The target was a Penaeus protein annotated as dual specificity testis-specific protein kinase 1-like: MSGEFLGEGLTAKAYLVSLKKEGDAVLKEIRVLRKLKGVGGAPRLLSVCKRPPAFLMEHCCGRTLEDLRCDDTVSGKTLMEVALLVTRQVARLHARGFAHNDVKTDNCVADVSATPFTVRLIDFGNSTRLGESPCYDVDPEGMHLAPELCRSGVATSATDVFSLGTLLKDLMEMRPDDAFPKMLPRLARSACKEEPNRRPSMALFTEALEAVVAKMGGSLI

The starting design was an 84-residue minibinder: GKLTLVMPDPEYFPSPELILKVIDELLKELKKNKDKLKDIKPDKAIIEGIVKAWDYIDTLKELREKFIKKLIEKYPELKEVLEK

Backbone model:
């Protein structure tokens, strides 16, 4: 009795989510998740150990967007539908006063096995309130990070918009050029402008991506 | 449902005893919500996730073996599953 049980009724399948997190990043993620309470598609925090820091959270079902973009059977339309859901979750974070600070295909989990699709964001270890500086202990070398975040370290909605722009580029990279409306590469380039005030706002980026998805057909009806 | 364990890289833990302490504290706190959950013990999936993380680090193979032995001492029901 006990052994099998322990399997499905209450069996928790825990997966180690990140191997590069340091203790400070884990503590920071705990504080952010506690405040978000699921906003932005963040996983809900279930239990915490403080010393050393560790936590259990709900499992985010689905596949990473990195896995989805590398899967030839996943259409460009599906990738952009997921990207729109990611964008909306980031907008919800911004409305709650937080920046994610690490938006990339590895940190987006989508369940596309049924409609409507769902998206969760993961890895909040670098997340901060808007206007704060994430504490990168090493030079932030990620090409997905806004240049001003790497130089001055101040997180804004525009720094996550930059990362969303690079996410769009990564999704397009794995599909033929004619899979997407020409508006999409233009949107991605504008989101990745060196100067943050030249990037679209989060709202404008979202509206533009909605238009892209609509032009790719089918989701309007 | 499924749960996700988030912890620092296993290299951050200098001993198996510290990892076991973390697991015990997480499970103890999780049990405080038992009106929605039955009593929870570490199961094969949690343990396999931790062991798999250590497999990426060849220099820690000795620590992995010590961790598995300590885990079996604390949860004997896992012995047949973990001793391959």
């Amino acid at each position: 009795m006990s052994g099998e049980f322990l399997g499905e009724g209450l069996t928790a399948k825990a997966y180690l989510v990140s191997l590069k997190k340091e203790g400070d990043a884990v503590l920071k993620e705990i504080r952010v998740l506690r405040k978000l309470k699921g906003v932005g598609g963040a996983p809900r925090l279930l239990s915490v150990c403080k010393r050393p820091p560790a936590f259990l959270m709900e499992h985010c079902c689905g596949r990473t967007l990195e896995d989805l973009r590398c899967d030839d059977t996943v259409s460009g339309k599906t990738l952009m539908e997921v990207a729109l859901l990611v964008t909306r979750q980031v907008a919800r974070l911004h409305a709650r006063g937080f920046a994610h600070n690490d938006v990339k295909t590895d940190n987006c989990v989508a369940d596309v096995s049924a409609t409507p699709f769902t998206v969760r964001l993961i890895d909040f270890g670098n997340s901060t309130r808007l206007g704060e500086s994430p504490c990168y202990d090493v030079d932030p070398e990620g090409m997905h990070l806004a240049p001003e975040l790497c130089r001055s370290g101040v997180a804004t909605s525009a720094t996550d918009v930059f990362s969303l722009g690079t996410l769009l580029k990564d999704l397009m990279e794995m599909r033929p050029d004619d899979a997407f409306p020409k508006m999409l590469p233009r949107l991605a380039r504008s989101a990745c402008k060196e100067e943050p005030n030249r990037r679209p706002s989060m709202a404008l980026f979202t509206e533009a991506l909605e238009a892209v998805v609509a032009k790719m057909g089918g989701s309007l009806i | 449902g499924k749960l996700t364990l988030v912890m620092p890289d296993p290299e951050y833990f200098p001993s198996p005893e510290l990892i076991l302490k973390v697991i015990d504290e997480l499970l103890k706190e999780l049990k405080k919500n038992k009106d929605k959950l039955k009593d929870i013990k570490p199961d094969k999936a949690i343990i396999e996730g931790i062991v798999k993380a250590w497999d990426y680090i060849d220099t820690l193979k000795e620590l992995r073996e010590k961790f598995i032995k300590k885990l079996i001492e604390k949860y004997p029901e896992l012995k047949e599953v973990l001793e391959k």

The site took in the target's strand residues Ala14 to Lys20, Leu46 to Cys49 and Ala54 to Met57, along with nearby loops and a little helix. Nothing was assayed, and every structure and effect on binding came from a model. That model could not place the starting design on the target with confidence, so its residues had no dependable contacts.

The first mutant, p.Lys2Phe/p.Thr4Asp/p.Phe13Leu, changed two residues in the binder's strand and one in the following loop. The model predicted impaired binding. Its placement remained uncertain, leaving no contacts to explain the decline.

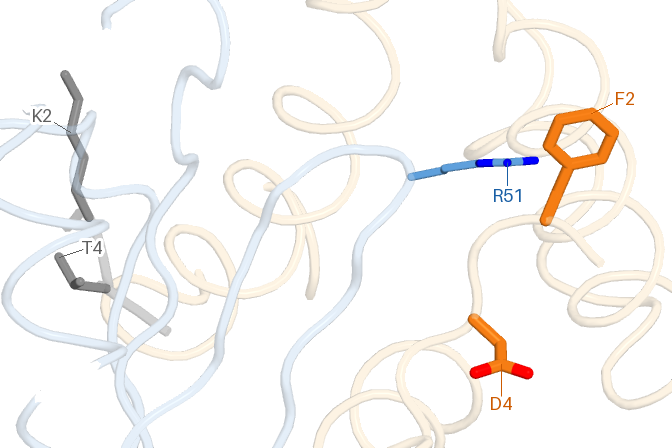
The p.Thr4Asp and p.Lys2Phe swaps near target Arg51, with the old binder laid onto the new pose, old side chains gray, new ones orange and target residues blue. Only one of the repeated predictions is pictured each time, with dashes for its possible hydrogen bonds; the discussion ignores those that don't recur across predictions.

Next, p.Pro8Leu/p.Phe13Val/p.Leu26Ala replaced the proline ending that strand and shrank two hydrophobic side chains. With these in place, the binder plausibly bound worse, in prediction. Again no reliable pose emerged.

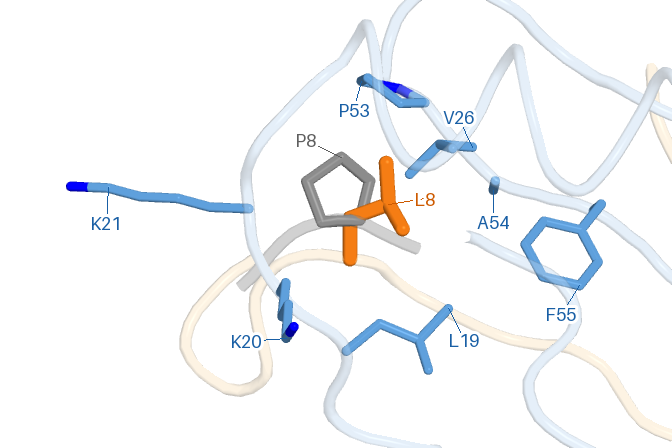
The p.Pro8Leu swap with target Leu19, Lys20, Val26 and Phe55.

The mutant p.Lys2Tyr/p.Val6Leu put an aromatic ring and a longer aliphatic side chain into the strand. The modelled interface was plausibly less stable than the start's, and too uncertain to suggest why.

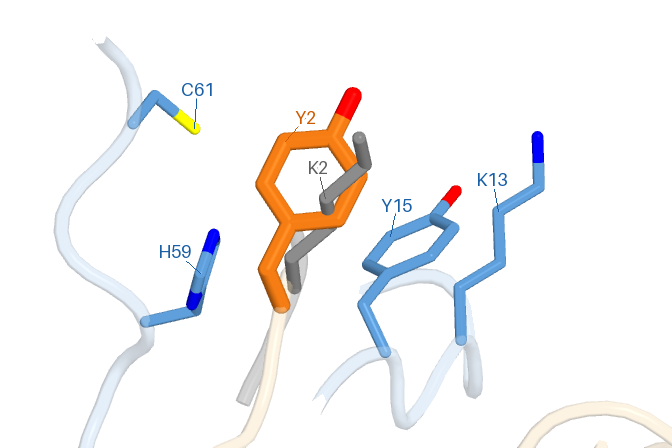
The p.Lys2Tyr swap with target Lys13, Tyr15 and His59.

In p.Val6Trp/p.Lys38Ile/p.Asp43Asn, the strand gained bulk and two loop charges disappeared. Predicted binding fell, with still no settled position on the target. The starting design remained the running best.

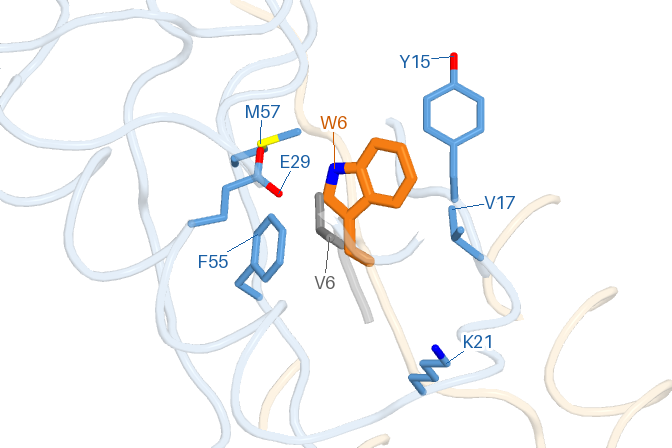
The p.Val6Trp swap with target Tyr15, Val17, Phe55 and Met57.

Then p.Phe13Tyr/p.Glu29Asn/p.Ile46Leu added a hydroxyl in the loop, removed a charge from the first helix and shifted a side-chain branch in the second. This binder was predicted to bind better, and it became the running best. Now there was a credible pose: the binder's Tyr13 lay against target Pro52, its Asn29 hydrogen-bonded to the backbone of target Val48, and its Leu46 met target Tyr15. Rings stack well on proline, and an amide can donate a hydrogen bond that a carboxylate cannot. Any of the three swaps may have helped.

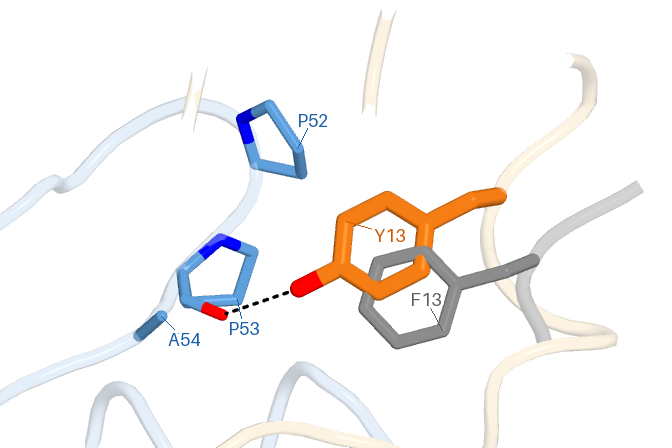
The p.Phe13Tyr swap with target Pro52, Pro53 and Ala54.

On that background came p.Met7Gln/p.Leu30Lys. Met7 had touched the target's Leu19 and made backbone hydrogen bonds with its Ser18 and Lys20, while Leu30 had rested on the target's Leu46 and Ser47. The predicted interface was much less stable, and the pose became unreliable. Both swaps put polar groups where leucines had found hydrophobic partners, a likely cost.

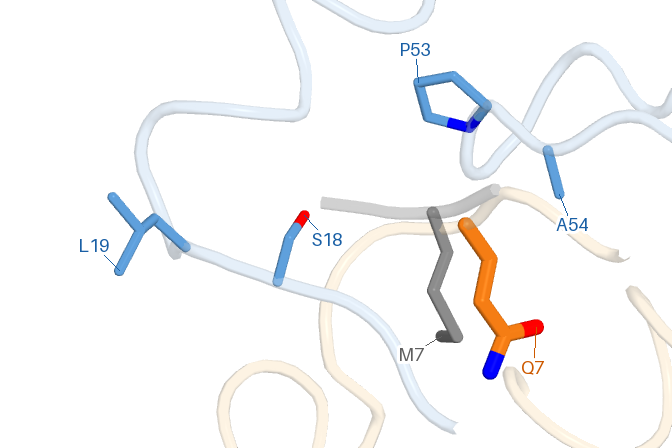
The p.Met7Gln swap with target Ser18, Leu19 and Pro53.

The next mutant was p.Thr4Phe/p.Leu26Asn/p.Leu46Met. Thr4 had contacted the target's Leu16 and Met57 and hydrogen-bonded to its His59. Leu26 had nestled among target residues Ser47 to Cys49 and Ala54 to Leu56, and the binder's Leu46 had touched target Tyr15. The model indicated severely impaired binding and could no longer position the binder. Burying an amide in that largely hydrophobic patch may have been costly, as may losing the threonine hydroxyl.

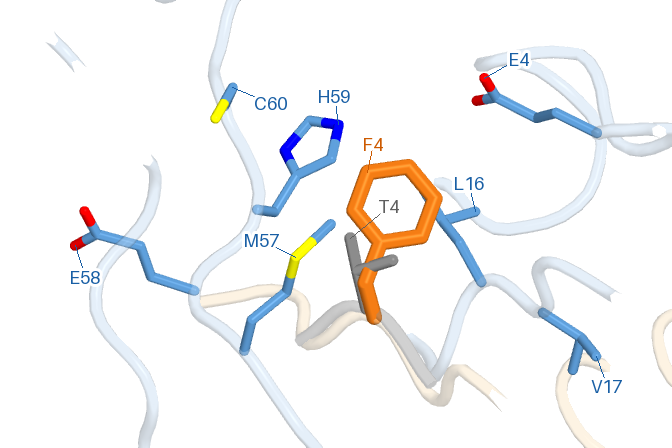
The p.Thr4Phe swap with target Leu16, Met57 and His59.

With p.Lys2Asn/p.Leu26Thr/p.Glu48Leu, the same leucine changed alongside Lys2, which had leaned on target His59, and Glu48, which had only grazed target Phe5. This binder was expected to bind far worse. No trustworthy contacts remained, though threonine was perhaps too short and polar to stand in for leucine.

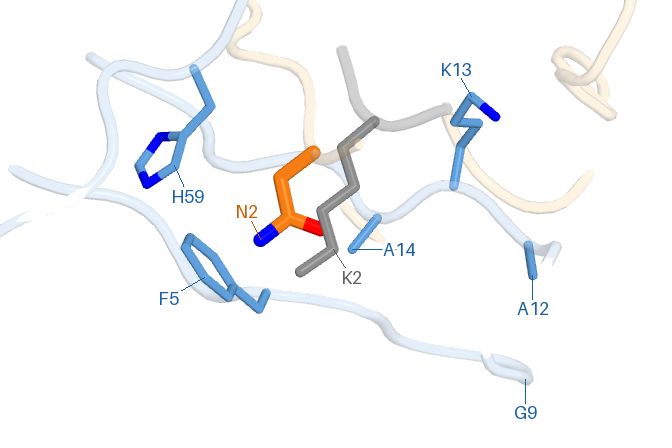
The p.Lys2Asn swap with target Lys13, Ala14 and His59.

In p.Met7Tyr/p.Leu27Val/p.Gly49His, the methionine beside target Leu19 became aromatic. Leu27 had just brushed the target's Tyr15, and Gly49 its Phe5, Tyr15 and Val17. The computed interface lost much of its stability, and the placement became doubtful. Rings replacing a flexible methionine and a tiny glycine could have crowded this face.

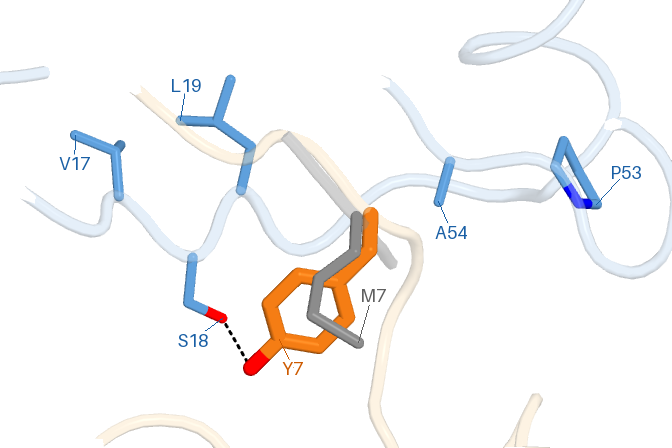
The p.Met7Tyr swap with target Val17, Ser18 and Leu19.

Three leucines changed in p.Leu3Gln/p.Leu26Val/p.Leu27Ile. Besides the two helix residues we have just met, Leu3 had lain against the target's Tyr15 and Leu46, with a backbone bond to its Leu16. Predicted binding dropped steeply, and no dependable pose survived. Valine, like asparagine and threonine, may have lacked leucine's reach at position 26, though each came with other swaps.

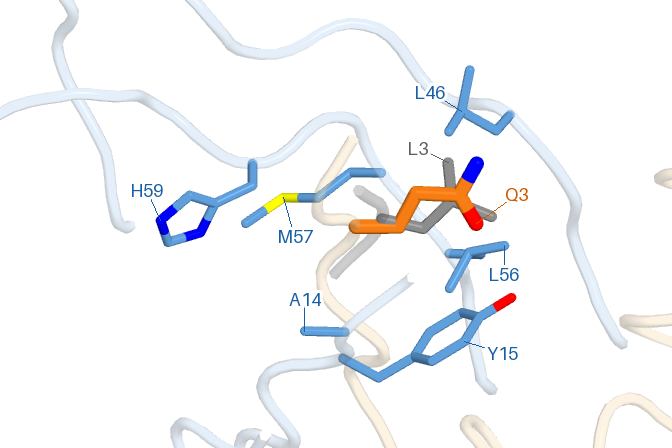
The p.Leu3Gln swap with target Ala14, Tyr15 and Leu46.

Next came p.Pro8Leu/p.Leu18Ile/p.Tyr56Lys. Pro8 had contacted the target's Gly23, Val26 and Pro53, Leu18 had touched its Pro52, and Tyr56 had no lasting partner. The model suggested better binding, making this the running best. Ile18 kept the Pro52 contact, Lys56 stayed clear of the target, and Leu8 only skimmed it. Elsewhere, the binder's Gly1 gained a backbone bond to target Lys13, its Leu3 reached target Ala12 and its Met7 target Val17, while its Val6 left target Met57. Replacing proline may have let the strand settle, but the same swap had been part of an earlier decline, so context or its companions probably mattered.

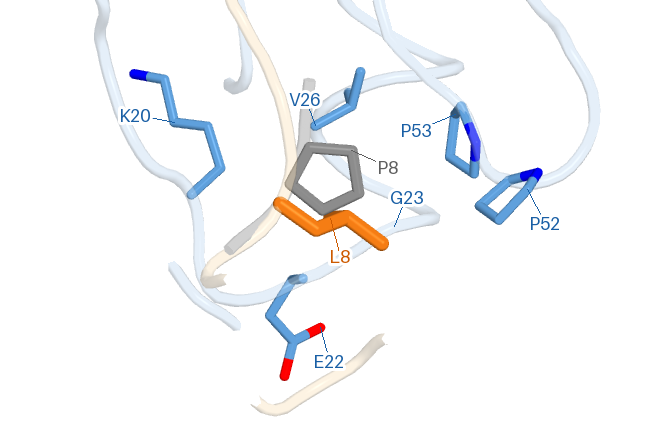
The p.Pro8Leu swap with target Lys20, Gly23, Val26 and Pro53.

From there, p.Leu3Ala/p.Thr59Val trimmed a leucine that had touched the target's Phe5, Ala12 and Tyr15, and changed a loop threonine with no steady contact. The predicted interface was about as stable as before, and the running best stood. Ala3 held on to target Tyr15 and the backbone bonds to target Ala14 and Leu16. Val59 made no contact, but the binder's Ile57 reached target Leu19. Either the leucine's bulk mattered little, or a loss and a gain cancelled.

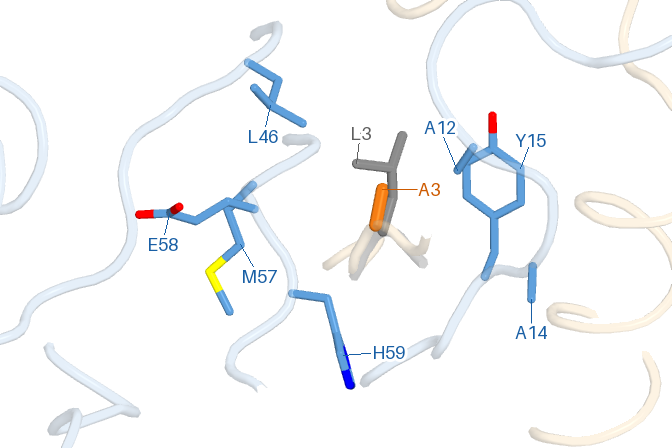
The p.Leu3Ala swap with target Ala12, Ala14 and Tyr15.

The mutant p.Leu3Ala/p.Lys66Ala/p.Phe67Trp combined that trimming with swaps at two third-helix residues that had no regular target partner. The model predicted weaker binding. Ala3 still touched target Tyr15 but lost its backbone bonds, and neither helix swap reached the target. The binder's Lys2 gained a backbone bond to target His59, while its Met7 left target Val17 and its Trp54 left target Leu19. The larger ring may have disturbed the binder's own packing.

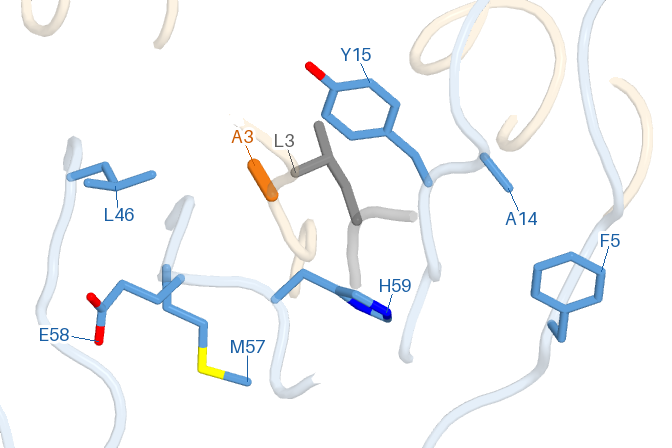
The p.Leu3Ala swap with target Phe5, Ala14 and Tyr15.

Then p.Lys2Arg/p.Leu5Lys/p.Met7Lys altered three strand residues. On the target, Lys2 had touched Ala14 and His59, Leu5 had touched Val17 and Leu56, and Met7 had touched Val17 and Leu19. With these swaps, the binder was expected to bind far worse. Its position became uncertain, plausibly because two charges now faced a hydrophobic surface.

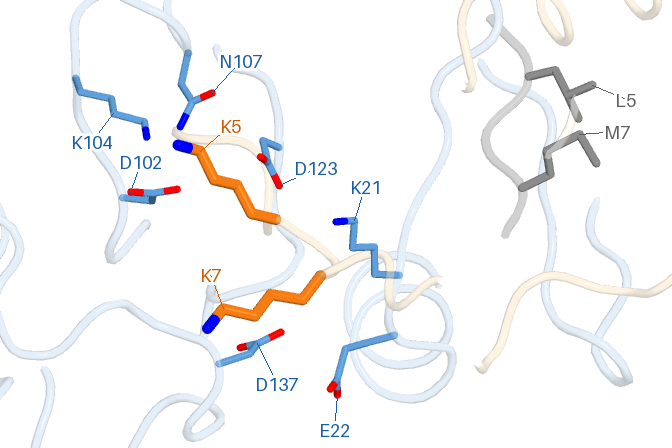
The p.Leu5Lys and p.Met7Lys swaps with target Lys21, Glu22, Asp102 and Asp123, the mutant laid onto the earlier design's pose.

The strand changed again in p.Leu3Gly/p.Thr4Ser/p.Val6Tyr. Leu3 had paired with the target's Ala14 and Leu16, Thr4 had engaged its Met57 and His59, and Val6 had lain against its Lys20 and Phe55. The modelled interface was far less stable, with no convincing pose. Glycine and serine favor strands less than the residues they replaced, and tyrosine may have been too large.

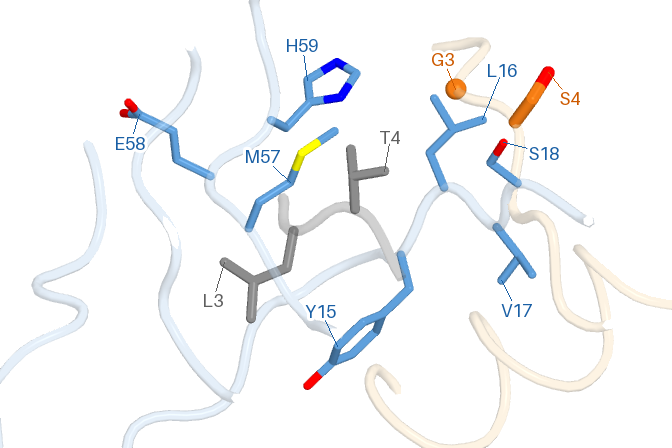
The p.Leu3Gly and p.Thr4Ser swaps with target Tyr15, Leu16, Met57 and His59, the mutant laid onto the earlier design's pose.

The mutant p.Thr59Val/p.Lys66Ala brought together two earlier swaps, both at residues without steady target contact. Predicted binding improved greatly, and this became the running best. Neither new side chain engaged the target. The binder's Ile57 met target Leu19, as in the earlier Val59 mutant, while its Pro10 left that leucine. The contacts did not explain so large a gain, though the swaps may have steadied the fold around the second helix.

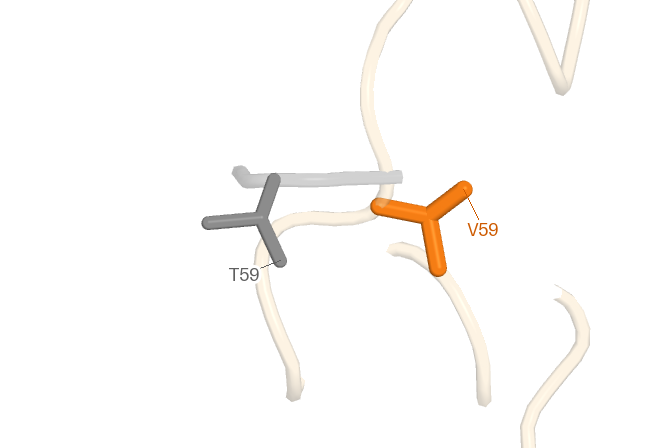
The p.Thr59Val swap, with the old binder laid onto the new pose and no target residue close enough to draw.

On this design, p.Glu11Lys/p.Ile47Phe reversed a loop charge and enlarged a second-helix residue, neither of which had consistently touched the target. The prediction was for much worse binding. The new side chains also stayed clear. The binder's Pro10 returned to target Leu19, and its Asn33 and Ala45 gained contacts, but its Ala53 and Trp54 left that leucine and its Met7 left target Val17. The helix may have shifted.

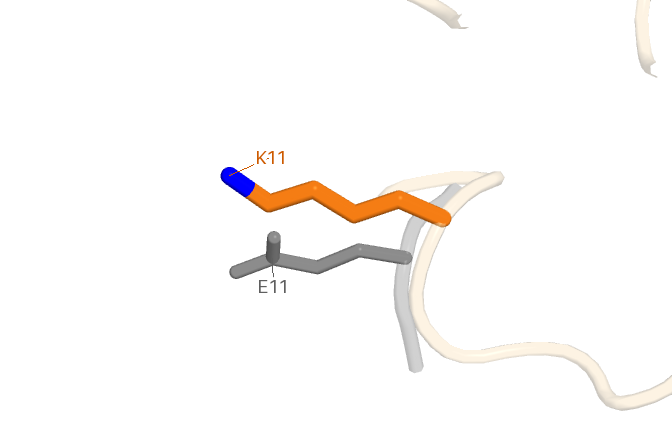
The p.Glu11Lys swap, with no target residue close enough to draw.

In p.Leu3Ala/p.Glu11Lys/p.Asp58Asn, Leu3 had touched the target's Ala12 and Tyr15, while the two acidic residues had no steady partners. The computed interface was much less stable. Ala3 kept target Tyr15 and its backbone bonds, and the binder's Lys2 gained a bond to target His59. Once more the binder's Pro10 met target Leu19 as its Ala53 and Trp54 withdrew. That repetition cast suspicion on the shared Lys11, although it was never tried alone.

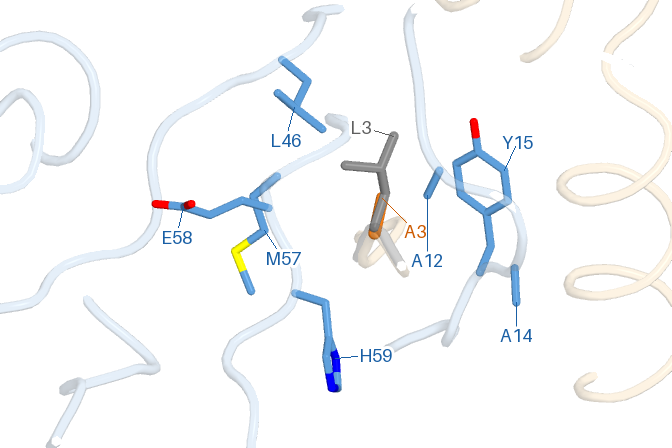
The p.Leu3Ala swap with target Ala12, Ala14 and Tyr15.

The overall best therefore carried p.Pro8Leu/p.Phe13Tyr/p.Leu18Ile/p.Glu29Asn/p.Ile46Leu/p.Tyr56Lys/p.Thr59Val/p.Lys66Ala. It had a confidently modelled interface and was predicted to bind far better than the start.

Its sequence was: GKLTLVMLDPEYYPSPEIILKVIDELLKNLKKNKDKLKDIKPDKALIEGIVKAWDKIDVLKELREAFIKKLIEKYPELKEVLEK

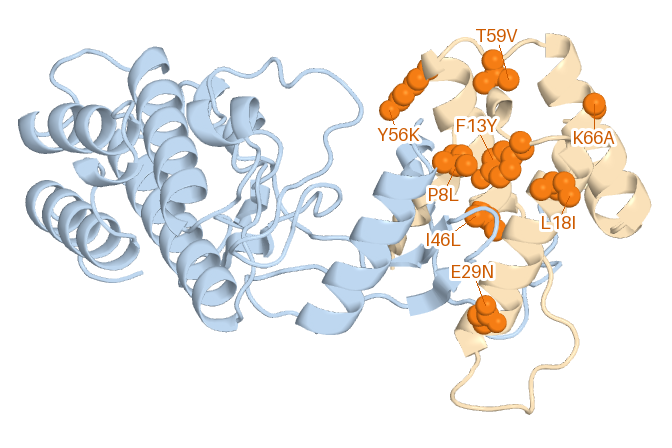
The whole final complex, with the target pale blue, the binder pale orange and side chains that differ from the start as orange spheres.

So what did this target want? The predictions favored a binder strand making backbone hydrogen bonds along the target's Lys13 to Lys20 and with its Phe55 and Met57. That strand suited a small hydroxyl-bearing Thr4 beside target His59, a compact Val6, and hydrophobic Leu5 and Met7 against the target's Val17, Leu19 and Leu56. Position 3 accepted alanine in one setting, but the best design kept leucine.

Beyond the strand, the predictions favored full-length leucines at binder positions 26 and 30, around target Leu46 to Cys49, and an Asn29 amide for the backbone of target Val48. The binder's Tyr13 and Ile18 covered target Pro52, its Leu46 met target Tyr15, and its Ala53, Trp54 and Ile57 gathered around target Leu19. Away from the contacts, Val59 and Ala66 were favored as a pair.

They argued against charged or polar side chains at binder positions 5, 7, 26 and 30, a shorter residue at 26, glycine or bulky rings in the strand, and lysine at 11. Because the swaps always came in groups, each of these preferences remained an inference from predictions.